Editing a helical minibinder against a bacterial transmembrane protein

The starting design is a 70-residue minibinder whose two helices lie against a transmembrane protein from Pseudomonadota, covering a largely hydrophobic helical surface and reaching the loops nearby. All structures and binding effects here come from computation, not experiment.

The target sequence: MSHPVFLESPPWPRMPEGRKGELKTYFSAGGPSLEANAHIPLFWRALFAADDIHFAYVIDDLDPDDAALEREAFPENAAQAEKDAKYPYLVTTKALALTRTTRRRDHLIELVGERFRPIYDAFVDYIATAYGPFILVRTSGLPDVTDATEWLVTELEQITALDHGTRVHADLSDEIENLKRAADTDTVWRTTGMGAPRAEVNPWPSQSLVDAFPACAPRAPRAPRAPRTPRNRYAAATSPDSQHPAEAHRSRVSNRLDKVLEWVAILVFAGTFVGTWAATRSIWQSILATAIATAAMAWLLVRVRRLE

The starting binder: SPEAKLRRMLRRYAALAEGLLAYAREMEKEIKAGAGDDPEFMADFHFNITEYFYDLYRILARIRANLLDN

Structure prediction before any mutation:
């Protein structure tokens, strides 16, 4: 399963704090957003320094009264949410980010090689022209790491060392060697991520970059991420053995029978939807069939747990 | 109060259902435009829709339990 991270142009220099309407305003501001999977691309890191690490709480879109009732309705979620609800992210001003990219440019291009020069320059120009005054990395999708803060600090210290002309850290050197071997189809997304597949305003890769690297052109649109409340993702973000986002909601089950019923339910929903899609090619028939299965499973769950 | 708990759970259910339907409408547009031929797109879509149904399943079970207890 994917672990998306995003380079965003937020309306203010922080993650939402759970004030009324704040999540909607943040995610509907209409700014550019680049996406990467399970890592922070090298050229994103060129925008930041370790002082740009900030912390946010995972929040839901419920008001305080609804949040209290949600905790009563799903006590396993509430216990997990209280245990570890904080995650690191990056934010800086565009002005400071562009200054850093100018300072780091020649050293980064020397390290990764000249074929990345037009990618770096196009990326910096994209930040300068398409992003607002703040640049933020949303990191709640980082992969299965024991300490996301420590991991992020290490990543940024490696890039910050370029400002002082110090030796390249071994882990960064290995990443650079992997980039040198990357196929032409992978150069842009490995270093800068990808923009929304149907973006009409400020597309990424830009047309000039696609002209220079035709292999980076989007082949087909990807399914956009479904809007979800962040609360259902606490367990995945905080697990020491941390798992794909799909596994996050599975970790809320409090005993072995409950875990089995959780997996059975997931398989029933996926199987019903996919099976009905294969038979009918109708999204709405697939939704109807799966909604019926969902209701039946919810009735069965209560009966099995003796909550009747 | 038990009625207040039920009302808030029903509000949560309605929000999840609305999100599911909005997502399905957008994905229908993408599929009709040709994205339905891409196996990676369809895998992501099936994963995302399954997560919506799992959340709906959990809230429905809690609603039923609340009704039986009160």
């Amino acid at each position: 399963m994917s672990h998306p991270v995003f380079l965003e142009s937020p309306p203010w220099p922080r993650m939402p704090e759970g004030r009324k309407g704040e999540l909607k305003t943040y995610f509907s501001a209409g700014g550019p957003s680049l996406e990467a999977n399970a890592h922070i691309p090298l050229f994103w890191r060129a925008l930041f320094a370790a002082d740009d690490i900030h912390f946010a709480y995972v929040i839901d879109d419920l008001d305080p009264d609804d949040a209290a009732l949600e905790r009563e309705a799903f006590p396993e979620n509430a216990a997990q949410a209280e245990k570890d609800a904080k995650y690191p992210y990056l934010v800086t001003t565009k002005a400071l980010a562009l200054t850093r990219t100018t300072r780091r440019r020649d050293h980064l291009i020397e390290l990764v090689g000249e074929r990345f020069r037009p990618i770096y320059d196009a990326f910096v120009d994209y930040i300068a022209t398409a992003y607002g005054p703040f640049i933020l990395v949303r990191t709640s999708g980082l992969p299965d790491v024991t300490d996301a803060t420590e991991w992020l600090v290490t990543e940024l210290e490696q890039i910050t060392a370029l400002d002082h002309g110090t030796r390249v850290h071994a882990d960064l050197s290995d990443e650079i060697e992997n980039l040198k071997r990357a196929a032409d189809t992978d150069t842009v997304w490995r270093t800068t991520g990808m923009g929304a597949p149907r973006a009409e305003v400020n597309p990424w890769p830009s047309q000039s970059l696609v002209d220079a690297f035709p292999a980076c052109a989007p082949r087909a649109p990807r399914a956009p991420r479904a809007p979800r409340t962040p609360r259902n993702r606490y367990a995945a973000a905080t697990s020491p053995d941390s798992q794909h986002p799909a596994e996050a909601h599975r970790s809320r089950v409090s005993n072995r029978l409950d875990k089995v019923l959780e997996w059975v339910a997931i398989l029933v929903f996926a199987g019903t939807f996919v099976g009905t899609w294969a038979a009918t090619r109708s999204i709405w028939q697939s939704i109807l069939a799966t909604a019926i299965a969902t209701a039946a499973m919810a009735w069965l769950l209560v009966r099995v747990r003796r909550l009747e | 109060s038990p009625e207040a708990k039920l009302r808030r759970m029903l509000r949560r259910y309605a929000a999840l259902a609305e999100g599911l339907l909005a997502y399905a409408r957008e994905m229908e547009k993408e599929i009709k435009a040709g994205a339905g031929d891409d196996p990676e797109f369809m895998a992501d879509f099936h994963f995302n829709i399954t997560e919506y149904f799992y959340d709906l399943y959990r809230i429905l079970a809690r609603i039923r339990a609340n009704l039986l207890d009160n």

The binder's second helix supplies most of the interface. Its Phe45, Ile49, Phe53, Tyr54 and Tyr57 form a ridge along the target surface around Phe269 and Phe273. The first helix rests against the target's Trp284, and salt bridges dot the edges.

Does H46F/A61V leave binding intact? Yes, and it is predicted to improve it. The binder's Phe46 keeps the histidine's contacts with target Phe273 and Val274 and also reaches Trp277, while Val61 sits against target Ala298 and Leu301, as alanine did. Both edits add nonpolar surface in nonpolar surroundings, which plausibly explains the gain, though neither is tested alone. This design becomes the running best.

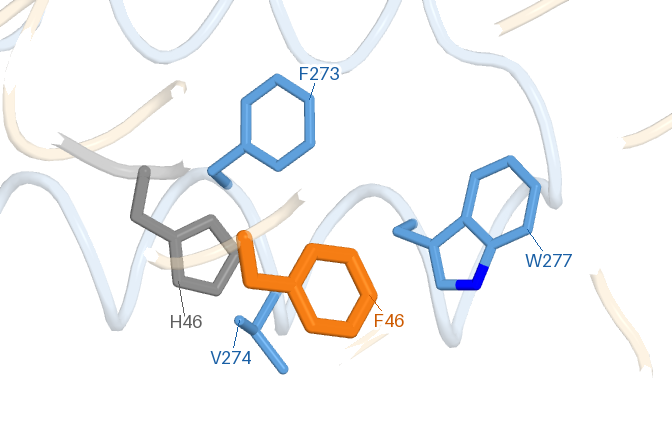
H46F beside target Phe273, Val274 and Trp277, with the old side chain gray, the new one orange and target residues blue. In every panel, a dashed line is a polar contact in that particular model; a bond that most other predictions lack is treated as absent in the text.

Is the I49L/Y54F variant going to bind the target worse? Yes, far worse, by prediction. In the running best, binder Ile49 touches target Phe273, and binder Tyr54 lies against target Glu262, Ile266 and Phe269. The edits only move a branch point and remove a hydroxyl, yet the variant cannot be placed reliably on the target, so there are no new contacts to explain the drop. Neither edit is kept.

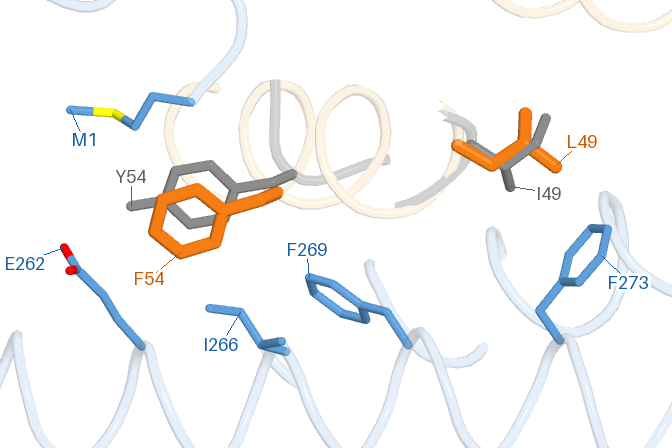
Y54F and I49L with target Glu262, Ile266, Phe269 and Phe273.

What verdict would you give E51M/A65E? Favorable: predicted binding goes up. Binder position 51 trades a salt bridge with target Arg228 for nonpolar contact with Ile266. At position 65, where alanine had no steady partner, glutamate leans on target Val302 and pairs with Arg305. Either the new packing or the new charge pair could be responsible, and both edits join the running best.

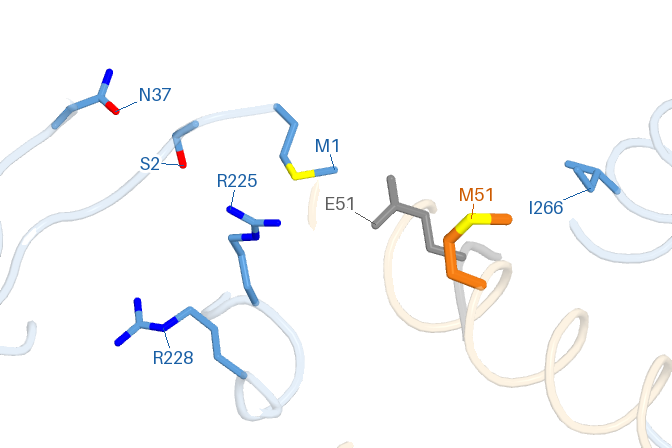
E51M with target Arg225, Arg228 and Ile266.

Does T50F/Y54L retain, exceed or fall short of the binding of the running best? It is predicted to fall far short. Binder Thr50 nestled among target Ile266, Phe269 and Ala270, but phenylalanine touches only Ala270. Binder Leu54 holds on to target Ile266 while losing Glu262 and Phe269. The binder shifts, and its Phe53 leaves target Phe273. Extra bulk in one place and shorter reach in another may spoil the fit, and the pair is dropped.

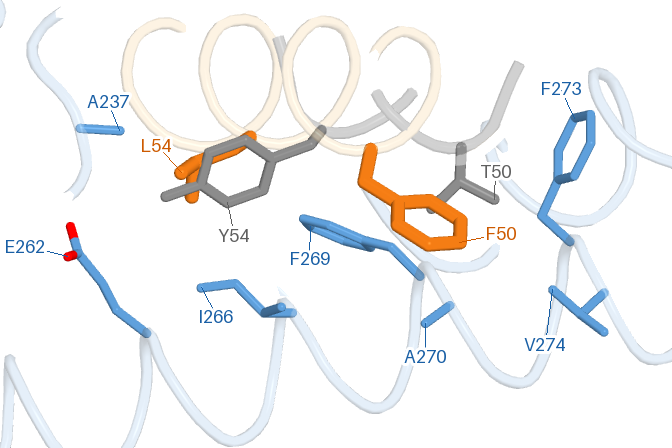
Y54L and T50F with target Glu262, Ile266, Phe269 and Ala270.

Is binding increased, decreased or unchanged by T50A/M51T? Decreased, in the model. Binder Ala50 keeps only target Ala270, and binder Thr51 gives up target Ile266 and merely grazes Arg228. The binder's Phe53 again parts from target Phe273. The shorter side chains probably leave this patch less well covered, and the running best stands.

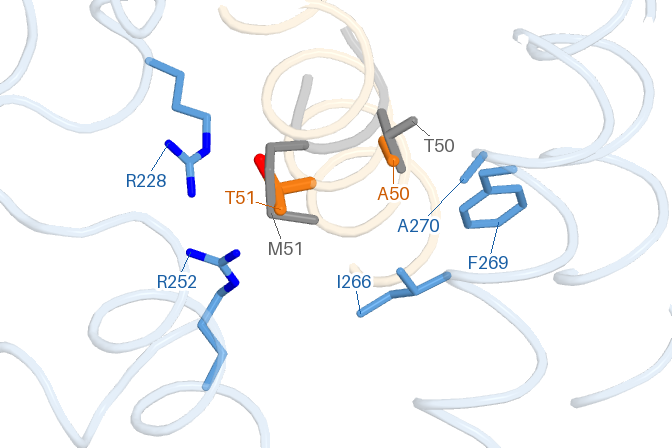
T50A and M51T with target Arg228, Ile266, Phe269 and Ala270.

Does L60F/R62I impair binding? Yes, predicted binding suffers. Binder Leu60 touched target Thr294 and Ala298, whereas the larger phenylalanine meets only Ala298. Binder Ile62 rests on target Glu72 and Ala73 but cannot make arginine's hydrogen bond to the Glu72 backbone. These losses seem to outweigh gains elsewhere, including a salt bridge from binder Arg8 to target Asp66. Both edits are set aside.

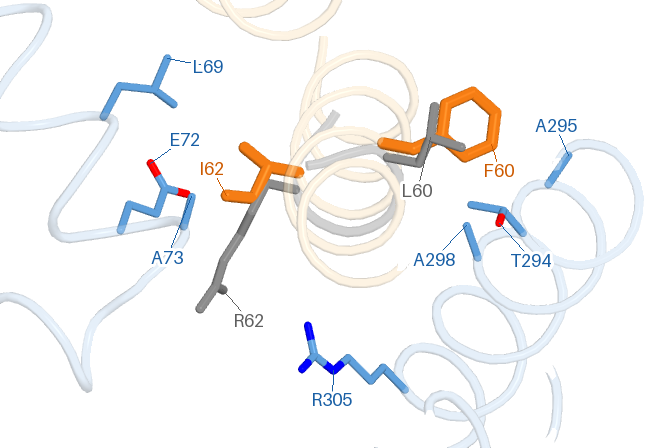
R62I and L60F with target Glu72, Ala73, Thr294 and Ala298.

Does binding survive F53L/D55R intact? No, it is predicted to be badly impaired. Binder Phe53 had filled a hollow lined by target Phe269, Phe273, Ile287, Thr290 and Ala291, while binder Asp55 touched target Phe74. Leucine may be too small for that hollow, but the variant has no trustworthy placement, and the charge reversal could matter too. Neither edit goes forward.

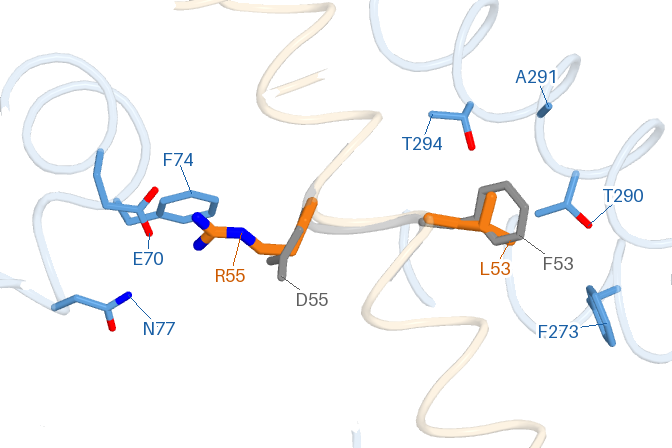
F53L and D55R, laid onto the earlier design's pose, with target Phe74, Phe273, Thr290 and Ala291.

Will L20F/V61A bind the target worse? Yes, it is expected to. Binder Phe20 finds the same partner as leucine, target Ile287. Returning binder position 61 to alanine loses target Leu301, and the neighboring Leu60 comes off target Thr294. This suggests valine is a useful space filler, although the phenylalanine may share the blame. The running best is unchanged.

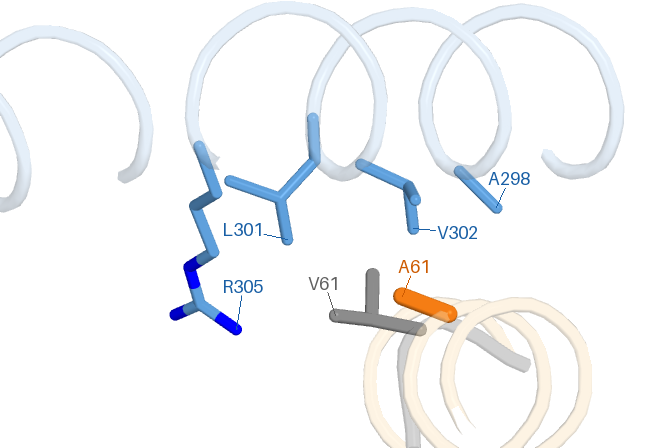
V61A with target Ala298, Leu301, Val302 and Arg305.

What is the verdict on L20K/A33G? Unfavorable: computed binding goes down. Binder Lys20 only brushes target Ile287, a poor partner for a charged group, and glycine at binder position 33 loses a faint contact with target Arg198 and may loosen the helix. The binder moves, and its Glu30 no longer pairs with Arg198. The edits are discarded.

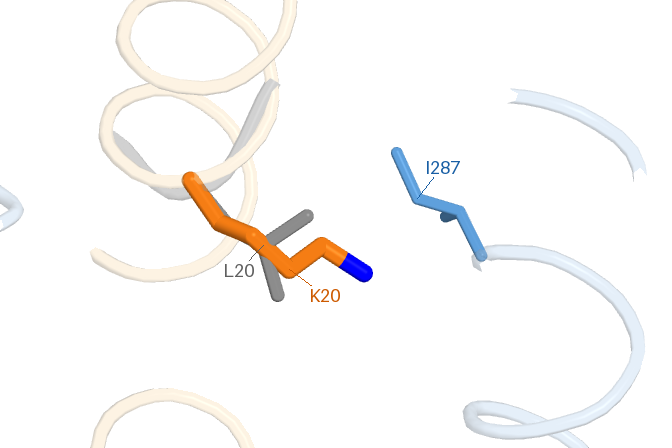
L20K beside target Ile287.

Does L21E/A24Q match, beat or trail the running best? It trails far behind in predicted binding. Binder Leu21 and Ala24 both lay against target Trp284. Now Glu21 has no steady partner, Gln24 meets target Ile283 and Ile287 instead, and binder Glu28 loses its hydrogen bond to Trp284. The tryptophan appears to need a compact nonpolar seat, so losing that seat is a likely cause. Neither edit stays.

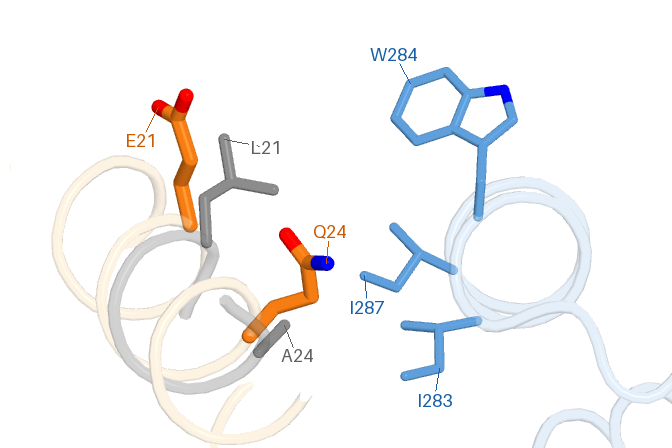
A24Q and L21E with target Ile283, Trp284 and Ile287.

Would you class binding after F53Q/R62F as increased, decreased or unchanged? The prediction is decreased. Binder Gln53 hydrogen-bonds to the backbone of target Ile287 and touches Thr290, but loses Phe269, Phe273 and Ala291. Binder Phe62 spreads over target Leu69, Glu72 and Ala73 without arginine's backbone hydrogen bond. The new polar contact probably cannot repay the lost aromatic packing, and the pair is left behind.

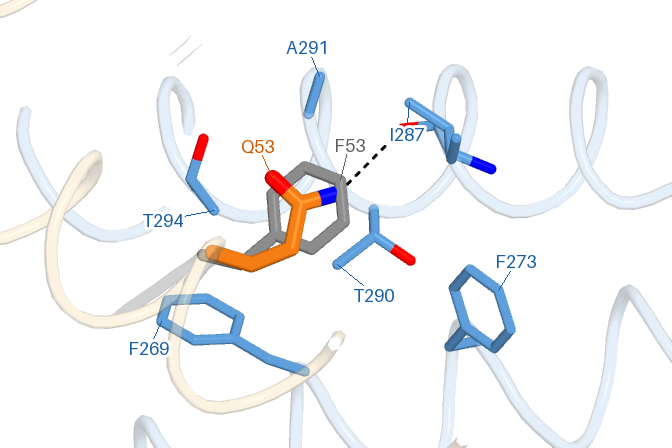
F53Q among target Phe269, Phe273, Ile287, Thr290 and Ala291.

Does I31K/L68E harm binding to the target? Yes, modelled binding falls sharply. Binder Lys31 lies against target Trp277, which isoleucine only skimmed, and binder Glu68 turns a packing contact with target Arg306 into a salt bridge. These local contacts do not explain the result. The cost may lie elsewhere, as binder Glu30 loses target Arg198 and binder Phe53 loses target Phe273. The running best holds.

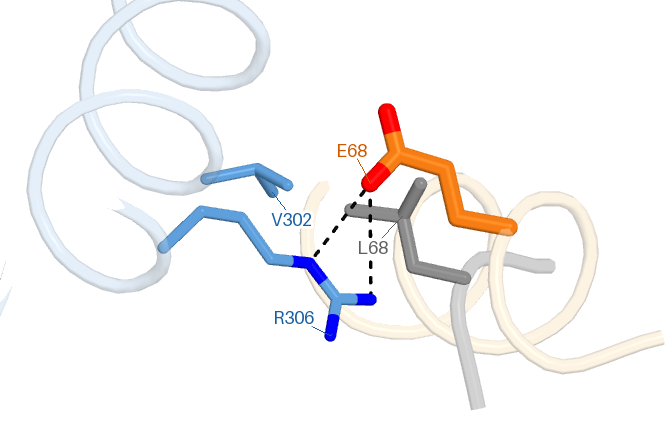
L68E with target Val302 and Arg306.

Does E30K/T50V retain, exceed or fall short of the running best's binding? It roughly retains it, by prediction. Binder Lys30 gives up the salt bridge to target Arg198, while binder Val50, similar in size to threonine, keeps target Phe269 and Ala270 but loses Ile266. The pose shifts, and salt bridges to target Asp66 and Glu70 also go, hinting that these outlying charge pairs are dispensable. With no clear gain, the edits are not adopted.

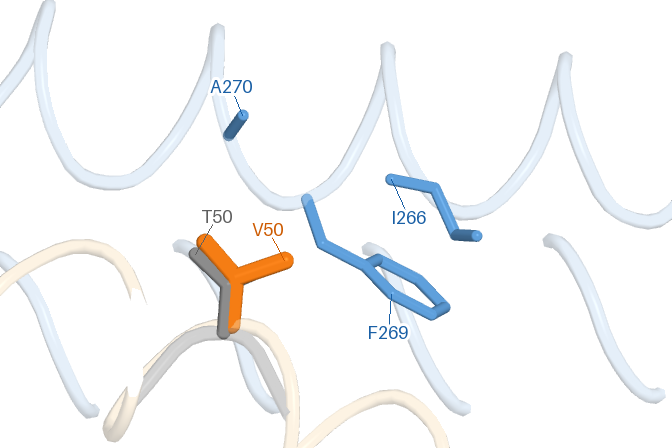
T50V, with the old binder laid onto the new pose, beside target Ile266, Phe269 and Ala270.

Is M51E/R64L going to bind the target worse? No, it is predicted to bind better. Binder Leu64 keeps arginine's contacts with target Trp299 and Val302 and adds Ala298, and binder Leu68 gains a backbone hydrogen bond to target Arg306. Binder position 51 returns to glutamate, losing target Ile266 and finding no steady replacement. Leucine's fit to a nonpolar patch is the likelier explanation, though it is not tested separately. Both edits are kept.

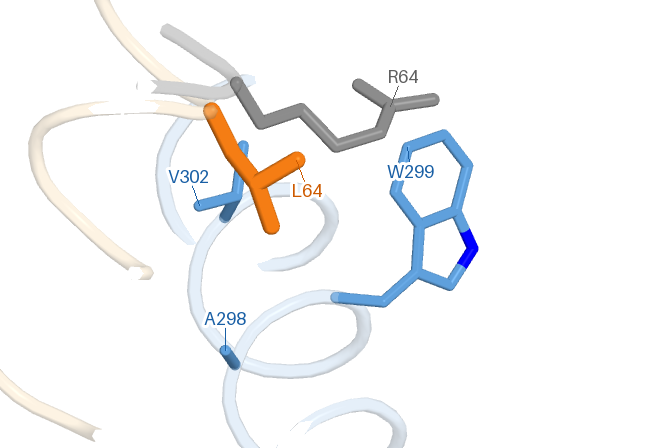
R64L with target Ala298, Trp299 and Val302.

That design is the best overall. It differs from the start by H46F/A61V/R64L/A65E and is predicted to bind far better.

Its sequence: SPEAKLRRMLRRYAALAEGLLAYAREMEKEIKAGAGDDPEFMADFFFNITEYFYDLYRILVRILENLLDN

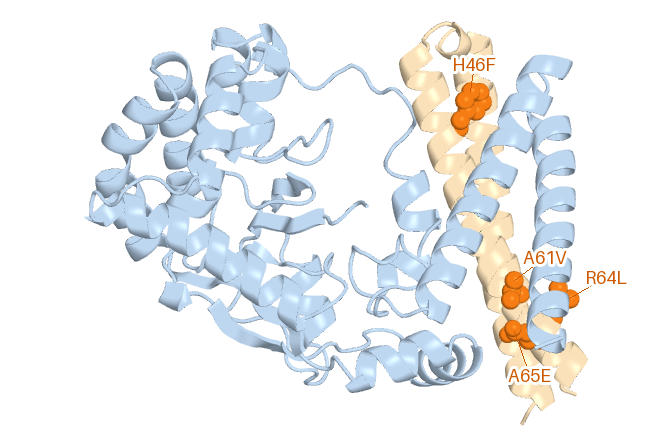
The final complex, with the target pale blue, the binder pale orange and side chains that differ from the start as orange spheres.

For this target, the predictions favor a long, closely fitted nonpolar face on the binder's second helix. Aromatic Phe46, Phe53, Tyr54 and Tyr57 cover the region around target Phe269, Phe273 and Trp277, with a modest branched residue such as threonine or valine at binder position 50. Farther along, aliphatic Leu60, Val61 and Leu64 surround target Ala298. On the binder's first helix, Leu21 and Ala24 seat target Trp284 while Glu28 hydrogen-bonds to it. Charges fit at the rim, where binder Arg62 meets the target backbone and Glu76, and binder Glu65 meets target Arg305.

Because the edits come in pairs, lessons about single positions remain inferences. Still, the predictions favor keeping the binder's Phe53 and Tyr54, and avoiding charges at positions 20, 21 and 31 and bulky rings at 50 and 60. They give little reason to trade central packing for another salt bridge.